Interviewer: The surface in question is a patch of helices and loops on cytochrome b5 from Schizophora, and the binder covering it is a nanobody.

The target sequence is: MSKEISLAEVKKHNKSEDLWVVIEDKVYDLTKFLHEHPGGEDSLISVAGRNGTREFVDVGHSQEAREIMKKFLIGNLAASDIKKPSVGGGK

The starting nanobody is: DVQLVESGGGLVQPGGSLRLSCAASGRTFGISLMGWFRQAPGKEREFVVAILRAGITFDAVSLEGRFTISRDNAKNTVYLQINSLRPEDTAVYYCASTNYVDLDRLLRPEGYDYWGQGTLVTVSS

Predicted starting complex, target first:
């Protein structure tokens, strides 16, 4: 059973020895995956403690990579922190 | 720079067990992921199991947990424990390593930079 985790809580985990990220509204603990791997997934390191969905999607990771990520899943982003798409064109 | 040497292969009976070793030498300080692949006659090289320096493991689902990897970072060595051996496990087993984990190729030979020469495991029928 997955727990809800607020974005504020995720932000506390922004160091190489304690590193969480949000990807597609899910929270992952990547500490052991990234901290001890020189030259690991650089796009994910840059988003420590933050929402890294764009960076993850921009790489174009395979479904196989997404299945591997489940090893690090610790919860879902709290519903109140889920970003909605921007409205309209005139931004 | 990294050399990988497998050992521990041989002839075993169905239902038996084997423990393979892979010792890394050379520029080993950068090794991030080590794993095992196997290649049966006439087949492509198949992912078996891999382990990160931190001890997190990735297993081929089709092998039903009969293959267990462990890592001794002080010796730069990984071990593959193979239990409940079956004739279809007959293959050359290759140790592989990489300094840079690629999530999209972690379960694929293309994700690994360094390879051993292989050790033959034969399970008698």
């Amino acid at each position: 059973m997955s727990k809800e985790i607020s974005l504020a809580e995720v932000k506390k985990h922004n160091k190489s020895e304690d590193l969480w990220v949000v990807i597609e509204d899910k929270v992952y603990d990547l500490t052991k995956f990234l901290h001890e791997h020189p030259g690991g997934e650089d796009s994910l390191i840059s988003v420590a403690g933050r929402n890294g969905t764009r960076e993850f999607v921009d790489v174009g990771h395979s479904q196989e990579a997404r299945e591997i990520m489940k090893k690090f899943l610790i919860g879902n982003l709290a519903a109140s922190d889920i970003k909605k798409p921007s409205v309209g064109g005139g931004k | 720079d990294v050399q990988l040497v497998e050992s521990g292969g041989g002839l075993v009976q169905p239902g038996g067990s084997l423990r393979l070793s892979c010792a890394a030498s050379g520029r080993t300080f950068g090794i991030s992921l080590m794993g095992w692949f196997r290649q049966a006659p006439g087949k492509e090289r198949e992912f078996v199991v891999a382990i990160l320096r931190a001890g997190i493991t990735f297993d081929a689902v089709s092998l039903e947990g009969r293959f267990t990897i462990s890592r001794d970072n002080a010796k730069n060595t990984v071990y593959l424990q193979i239990n409940s051996l079956r004739p279809e496990d007959t293959a050359v087993y290759y140790c592989a390593s990489t300094n840079y984990v690629d999530l999209d190729r972690l379960l694929r030979p293309e994700g690994y930079d360094y390879w051993g020469q292989g050790t033959l495991v034969t399970v008698s029928s």

How do they meet?

Designer: The target's F33, I68, M69 and F72 form a hydrophobic patch, bordered by charged K32, E41, E64 and K71 and a loop through P38 and G39. The binder covers it mainly with CDR2 and CDR3. All structures and binding effects here come from computation, not measurement. Numbering runs sequentially along each chain, without an antibody scheme. Each variant carries mutations to the template, the best binder so far, and is compared with it.

Interviewer: Assume R53G and L106M are introduced. Is binding predicted to drop?

Designer: No, it's predicted to rise, and both join the template. In CDR2, R53 only grazes the target's E36 and H37, so glycine gives up little. In CDR3, methionine keeps leucine's contact with target I68. Shedding a bulky, underused arginine may help, as may a more flexible hydrophobic chain, but their effects can't be separated.

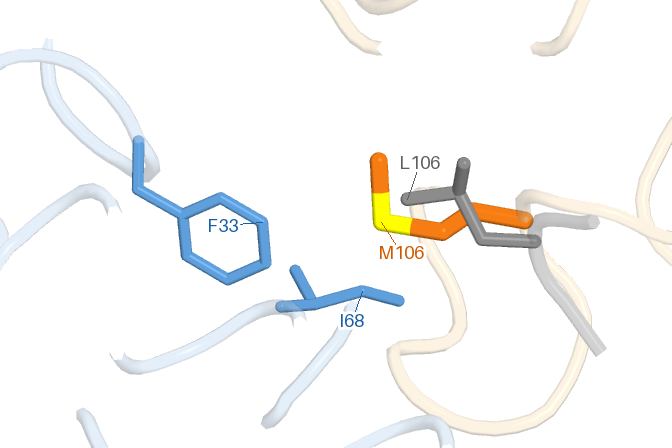
L106M is shown near target F33 and I68, with the old side chain gray, the new one orange and target residues blue. Each close-up shows one of several predicted models, with close polar atoms joined by dashes; the text follows the consensus of the predictions, so the two can differ.

Interviewer: Should L103Y, D104N and M106F go into affinity maturation?

Designer: No; they're predicted to undermine binding badly, leaving no reliable binding geometry. L103 nestles among the target's F33, E41, H61, A65, I68 and M69, D104 hydrogen-bonds to target H61 and S62, and M106 rests on target I68. Two new aromatic rings may crowd this stretch of CDR3, while asparagine changes its hydrogen-bonding options.

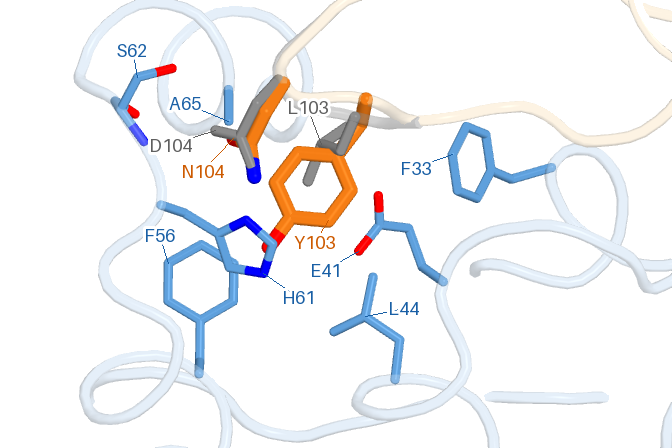
L103Y and D104N are overlaid on the template's pose near target F33, E41, H61 and S62.

Interviewer: With L52E, G53Q and I56P, is binding tightened or loosened?

Designer: Greatly loosened, by the prediction, and the binder's placement becomes uncertain. In the template, L52 lies against target F33 and I56 against target K32 and F72, while G53 makes no lasting contact. Glutamate would bring charge to a hydrophobic spot, and proline could distort CDR2.

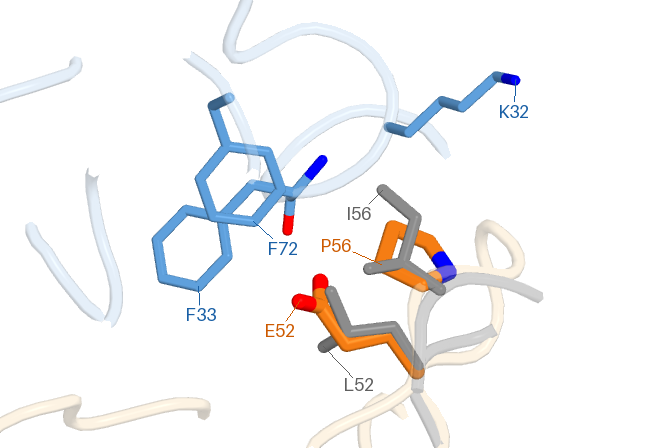
L52E and I56P are overlaid on the template's pose near target K32, F33 and F72.

Interviewer: What happens to binding in the I31A, S32A, D102N variant?

Designer: It's predicted to stay about level, so the template stands. In CDR1, position 31 loses a faint contact with target H37, and position 32 still touches that histidine but loses a hydrogen bond to its backbone. D102N removes a negative charge beside target E41. Either these changes matter little, or losses and gains cancel.

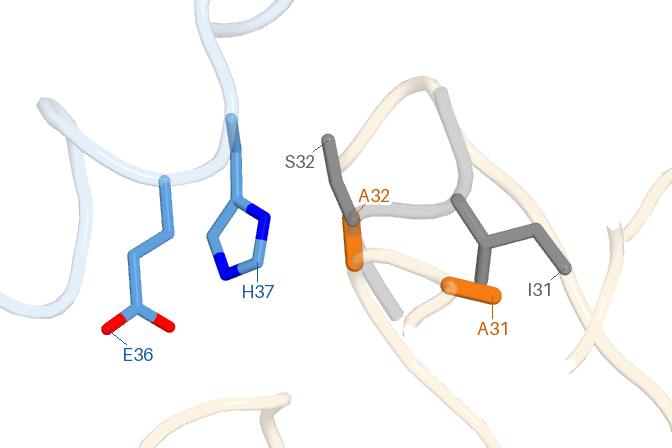
S32A and I31A appear beside target E36 and H37.

Interviewer: Could F58N and V101E cost the binder some of its grip?

Designer: Yes, the predicted grip loosens sharply, and no dependable complex emerges. F58 normally covers the target's I68, K71 and F72, and V101 meets target F33. Both new side chains are polar, so they probably trade hydrophobic packing for the cost of stripping water from an amide and a carboxylate.

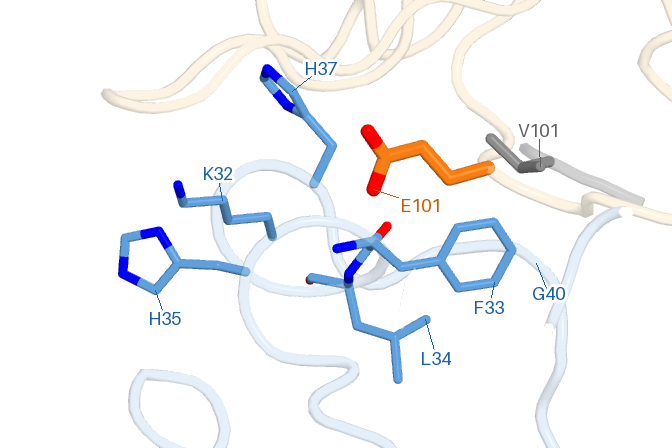
V101E is overlaid on the template's pose near target F33, H37 and G40.

Interviewer: F29P, Y100D and V101N: good idea or bad idea for binding?

Designer: Bad idea; computed binding drops steeply, with no clear docking position. The template's F29 makes a backbone hydrogen bond to target H37, Y100 lies on target G39, and V101 touches target F33. Proline may reshape CDR1, while the small polar replacements probably cover the target's loop and ring poorly.

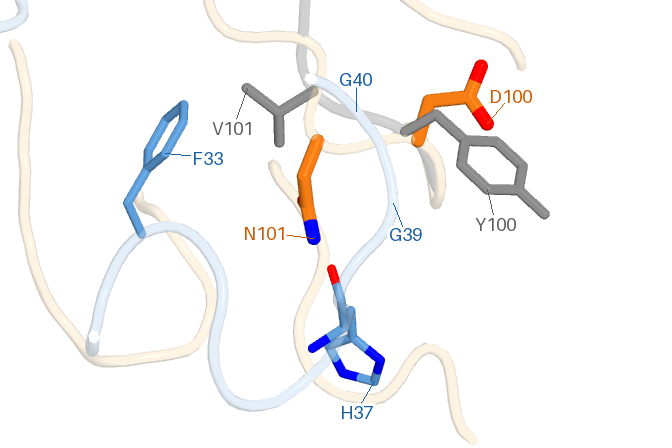
V101N and Y100D are overlaid on the template's pose near target F33, G39 and G40.

Interviewer: Assume I56V and R108H are introduced. Is binding predicted to drop?

Designer: No, it's predicted to rise, and both are carried forward. Valine is a carbon smaller than isoleucine but still reaches the target's K32 and F72. At 108, a salt bridge to target E64 becomes a hydrogen bond plus packing against that glutamate. Neither mutation earns the credit alone, but the salt bridge appears replaceable.

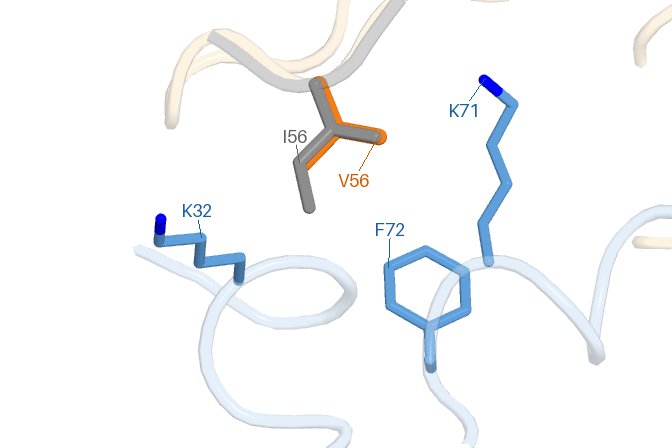
I56V appears beside target K32, K71 and F72.

Interviewer: Should S32L, F58L and Y100D go into affinity maturation?

Designer: No; they're expected to undermine binding severely, and the modelled complex is unreliable. S32 only brushes target H37, and leucine may be too bulky there. The other mutations remove aromatic rings, F58 from the target's I68 and K71 and Y100 from its G39 and G40. Glycines expose their backbone, which a flat ring can cover well.

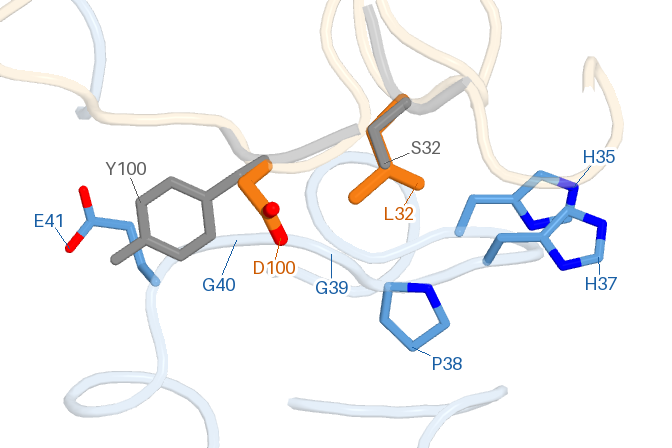
S32L and Y100D are overlaid on the template's pose near target H37, G39 and G40.

Interviewer: With A54W and L103N, is binding tightened or loosened?

Designer: Loosened a great deal in the prediction, with no trustworthy placement. A54 sits against target K32, where tryptophan may not fit. Asparagine at 103 is about leucine's size, but would put a polar amide among the target's nonpolar F33, A65, I68 and M69.

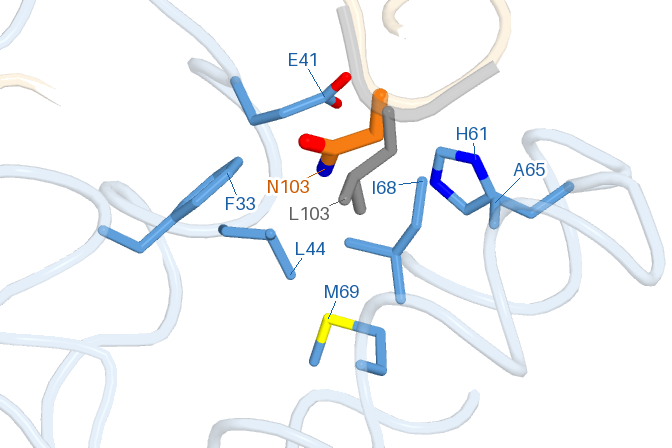
L103N is overlaid on the template's pose near target F33, A65, I68 and M69.

Interviewer: What happens to binding in the S32L, G53E, L107P variant?

Designer: It's predicted to fall a long way, and the binding geometry is unresolved. S32 and G53 lightly touch target H37 and E36 respectively, so leucine adds bulk near the target's loop and glutamate could be repelled by it. L107 leans on target E64 and I68, and proline might both lose that packing and bend CDR3.

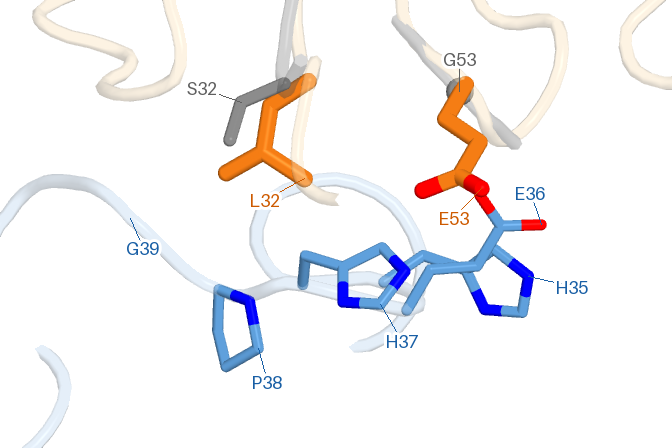
S32L and G53E are overlaid on the template's pose near target E36, H37 and P38.

Interviewer: Could F58L and L103A cost the binder some of its grip?

Designer: Yes, the computed grip loosens drastically, with no convincing docked arrangement. Both original side chains touch target I68, with F58 extending to target K71 and L103 filling the hollow by target F33, A65 and M69. The replacements are still hydrophobic, which suggests that size and shape matter too.

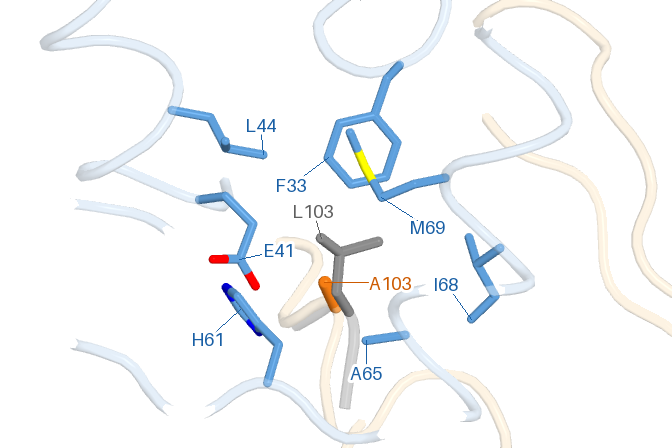
L103A is overlaid on the template's pose near target F33, A65, I68 and M69.

Interviewer: F58M, D102S and L103M: good idea or bad idea?

Designer: Bad idea; predicted binding drops heavily, and the new contacts can't be trusted. Serine removes the negative charge near target E41, which ought to be harmless. Suspicion falls more on the flexible methionines, which may not reproduce the ring's fit against target I68 and K71 or the branched leucine's fit beside target F33.

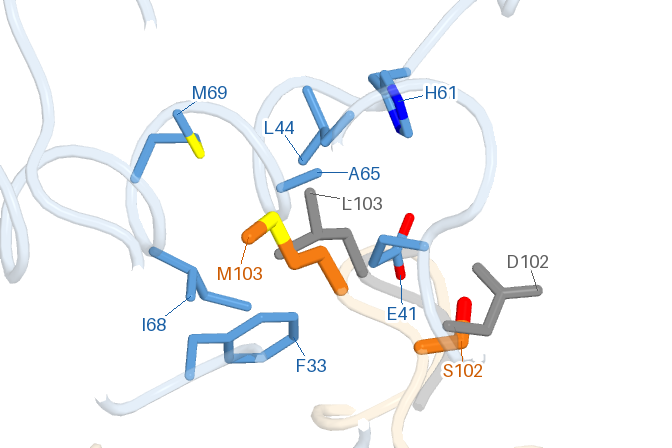
L103M and D102S appear beside target F33, E41, I68 and M69.

Interviewer: Assume F29R, Y100N and D104E are introduced. Is binding predicted to drop?

Designer: Yes, it's predicted to drop a lot. Glutamate at 104 keeps the hydrogen bonds to target H61 and S62, and position 29 loses only a glancing contact with target H37. The clearest change is at 100, where asparagine abandons the target's G39 and G40 and merely skims its H37. That points to the lost ring, without proving it.

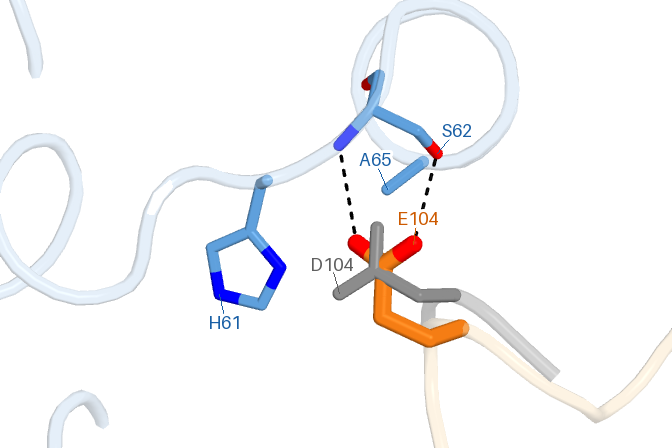
D104E appears beside target H61, S62 and A65.

Interviewer: Should F29S and V56T go into affinity maturation?

Designer: No; they're predicted to weaken binding. Serine loses F29's slight touch on target H37. Threonine keeps valine's contact with target F72 but not with target K32. It has nearly valine's shape, with a hydroxyl replacing a methyl, so position 56 may prefer a wholly nonpolar side chain.

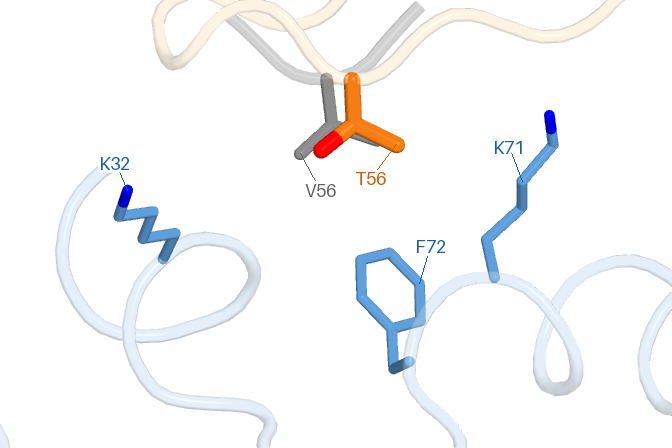
V56T appears beside target K32, K71 and F72.

Interviewer: With A54S, D102L and R105T, is binding tightened or loosened?

Designer: Tightened, by the prediction, and all three enter the template. Serine stays against target K32 and adds a hydrogen bond to its backbone. Leucine replaces a likely repulsion from target E41 with packing against target G40 and E41. Position 105 has no stable target contact either way. Elsewhere, the binder's I31 and N99 gain contact with target P38, and N99 forms a backbone-to-backbone hydrogen bond with target G39, suggesting a closer fit along that loop.

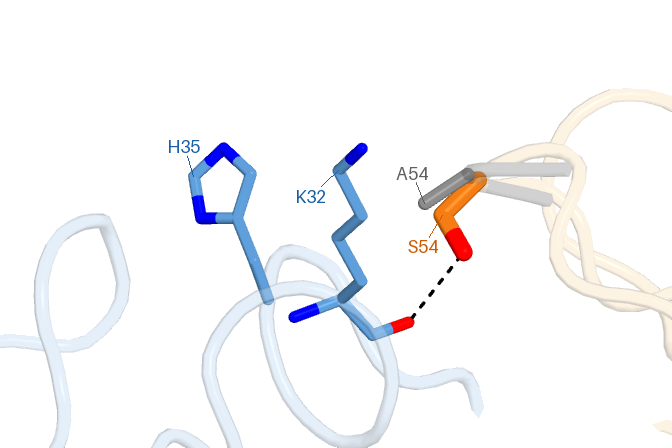
A54S appears beside target K32 and H35.

Interviewer: What happens to binding in the F58L, H108T variant?

Designer: It's predicted to go down sharply. Leucine still meets target I68 and K71 but misses F72, while threonine loses both the hydrogen bond and the packing with target E64. The binder's I31 also comes away from target P38. Both replacements may simply be too small to reach all their partners.

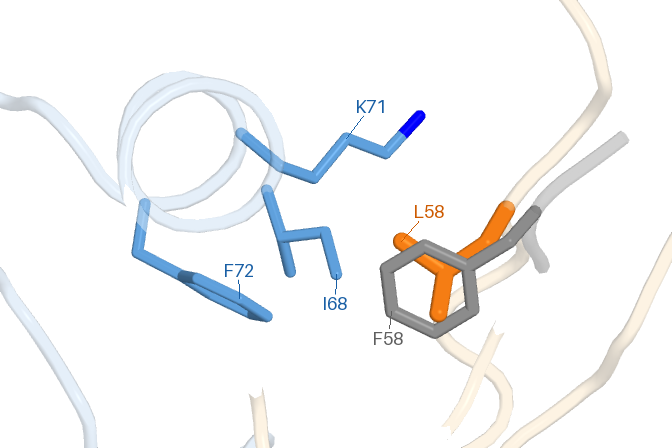
F58L appears beside target I68, K71 and F72.

Interviewer: Could N99S, L102D and M106L cost the binder some of its grip?

Designer: Yes, the modelled grip loosens. Serine gives up N99's packing against target P38 and its backbone bond to target G39. Aspartate returns a negative charge beside target E41, and leucine at 106 touches target I68 whereas methionine also reaches target F33. The binder also loses I31's contact with target P38 and V101's backbone bond to target G39, so the fit along that loop seems to unravel.

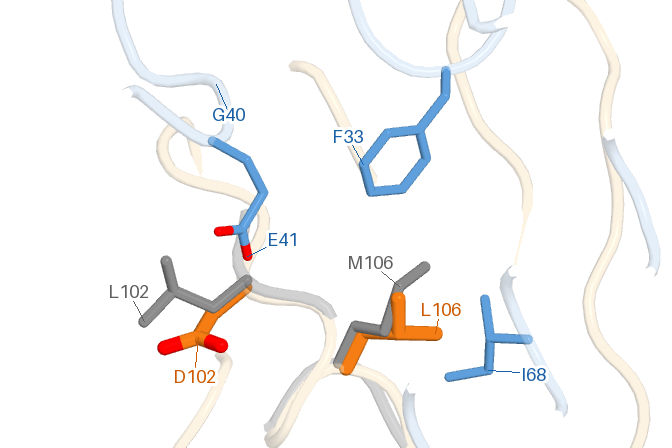
M106L and L102D appear beside target F33, G40, E41 and I68.

Interviewer: S54E and D104T: good idea or bad idea?

Designer: Bad idea; expected affinity plunges, and the binder has no well-defined position. Glutamate replaces the small serine that bonds to target K32's backbone, and may be too large despite its complementary charge. Threonine probably can't reproduce the carboxylate's hydrogen bonds to target H61 and S62.

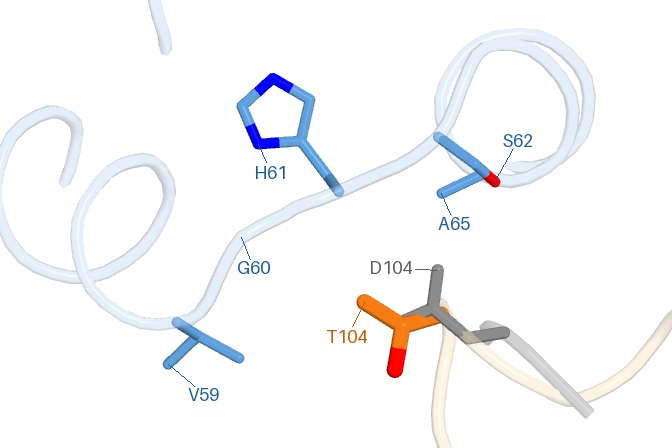
D104T is overlaid on the template's pose near target H61, S62 and A65.

Interviewer: Which design comes out best overall?

Designer: The template carrying R53G, A54S, I56V, D102L, R105T, L106M and R108H. It is predicted to bind far better than the starting nanobody, and its interface is modelled with confidence.

Its sequence is: DVQLVESGGGLVQPGGSLRLSCAASGRTFGISLMGWFRQAPGKEREFVVAILGSGVTFDAVSLEGRFTISRDNAKNTVYLQINSLRPEDTAVYYCASTNYVLLDTMLHPEGYDYWGQGTLVTVSS

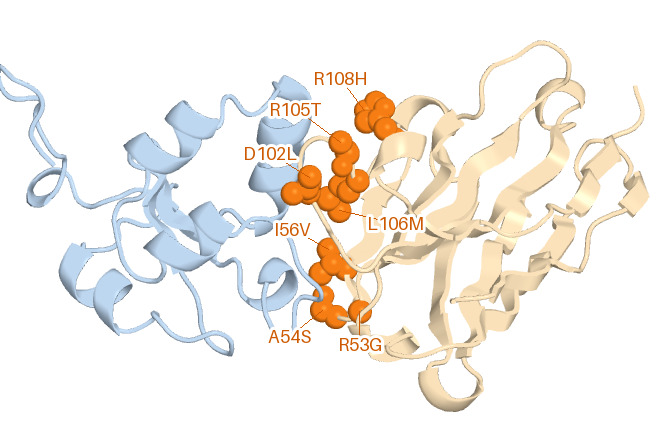
The whole final complex shows the target in pale blue and the binder in pale orange, with side chains that differ from the start as orange spheres.

Interviewer: What does this target want from a binder?

Designer: Every variant combines mutations, so preferences at single positions are inferences. The predictions favor a closely fitted hydrophobic center: leucine at 103 in the hollow by target F33, A65, I68 and M69, and phenylalanine at 58 across target I68, K71 and F72. The binder's nonpolar L52, V56, V101, M106 and L107 surround that center.

Along the target's loop from P38 to E41, they favor an aromatic ring at 100, an uncharged leucine at 102, and backbone hydrogen bonds from N99 and V101. At the rim, they favor glycine at 53, a small hydrogen-bonding serine at 54, aspartate at 104 for target H61 and S62, and histidine at 108 for target E64.

They disfavor shrinking or reshaping 58 and 103, putting polar groups against target F33, placing acids near target E36 or at 102, adding bulk at 32 or 54, and introducing proline into the contacting loops.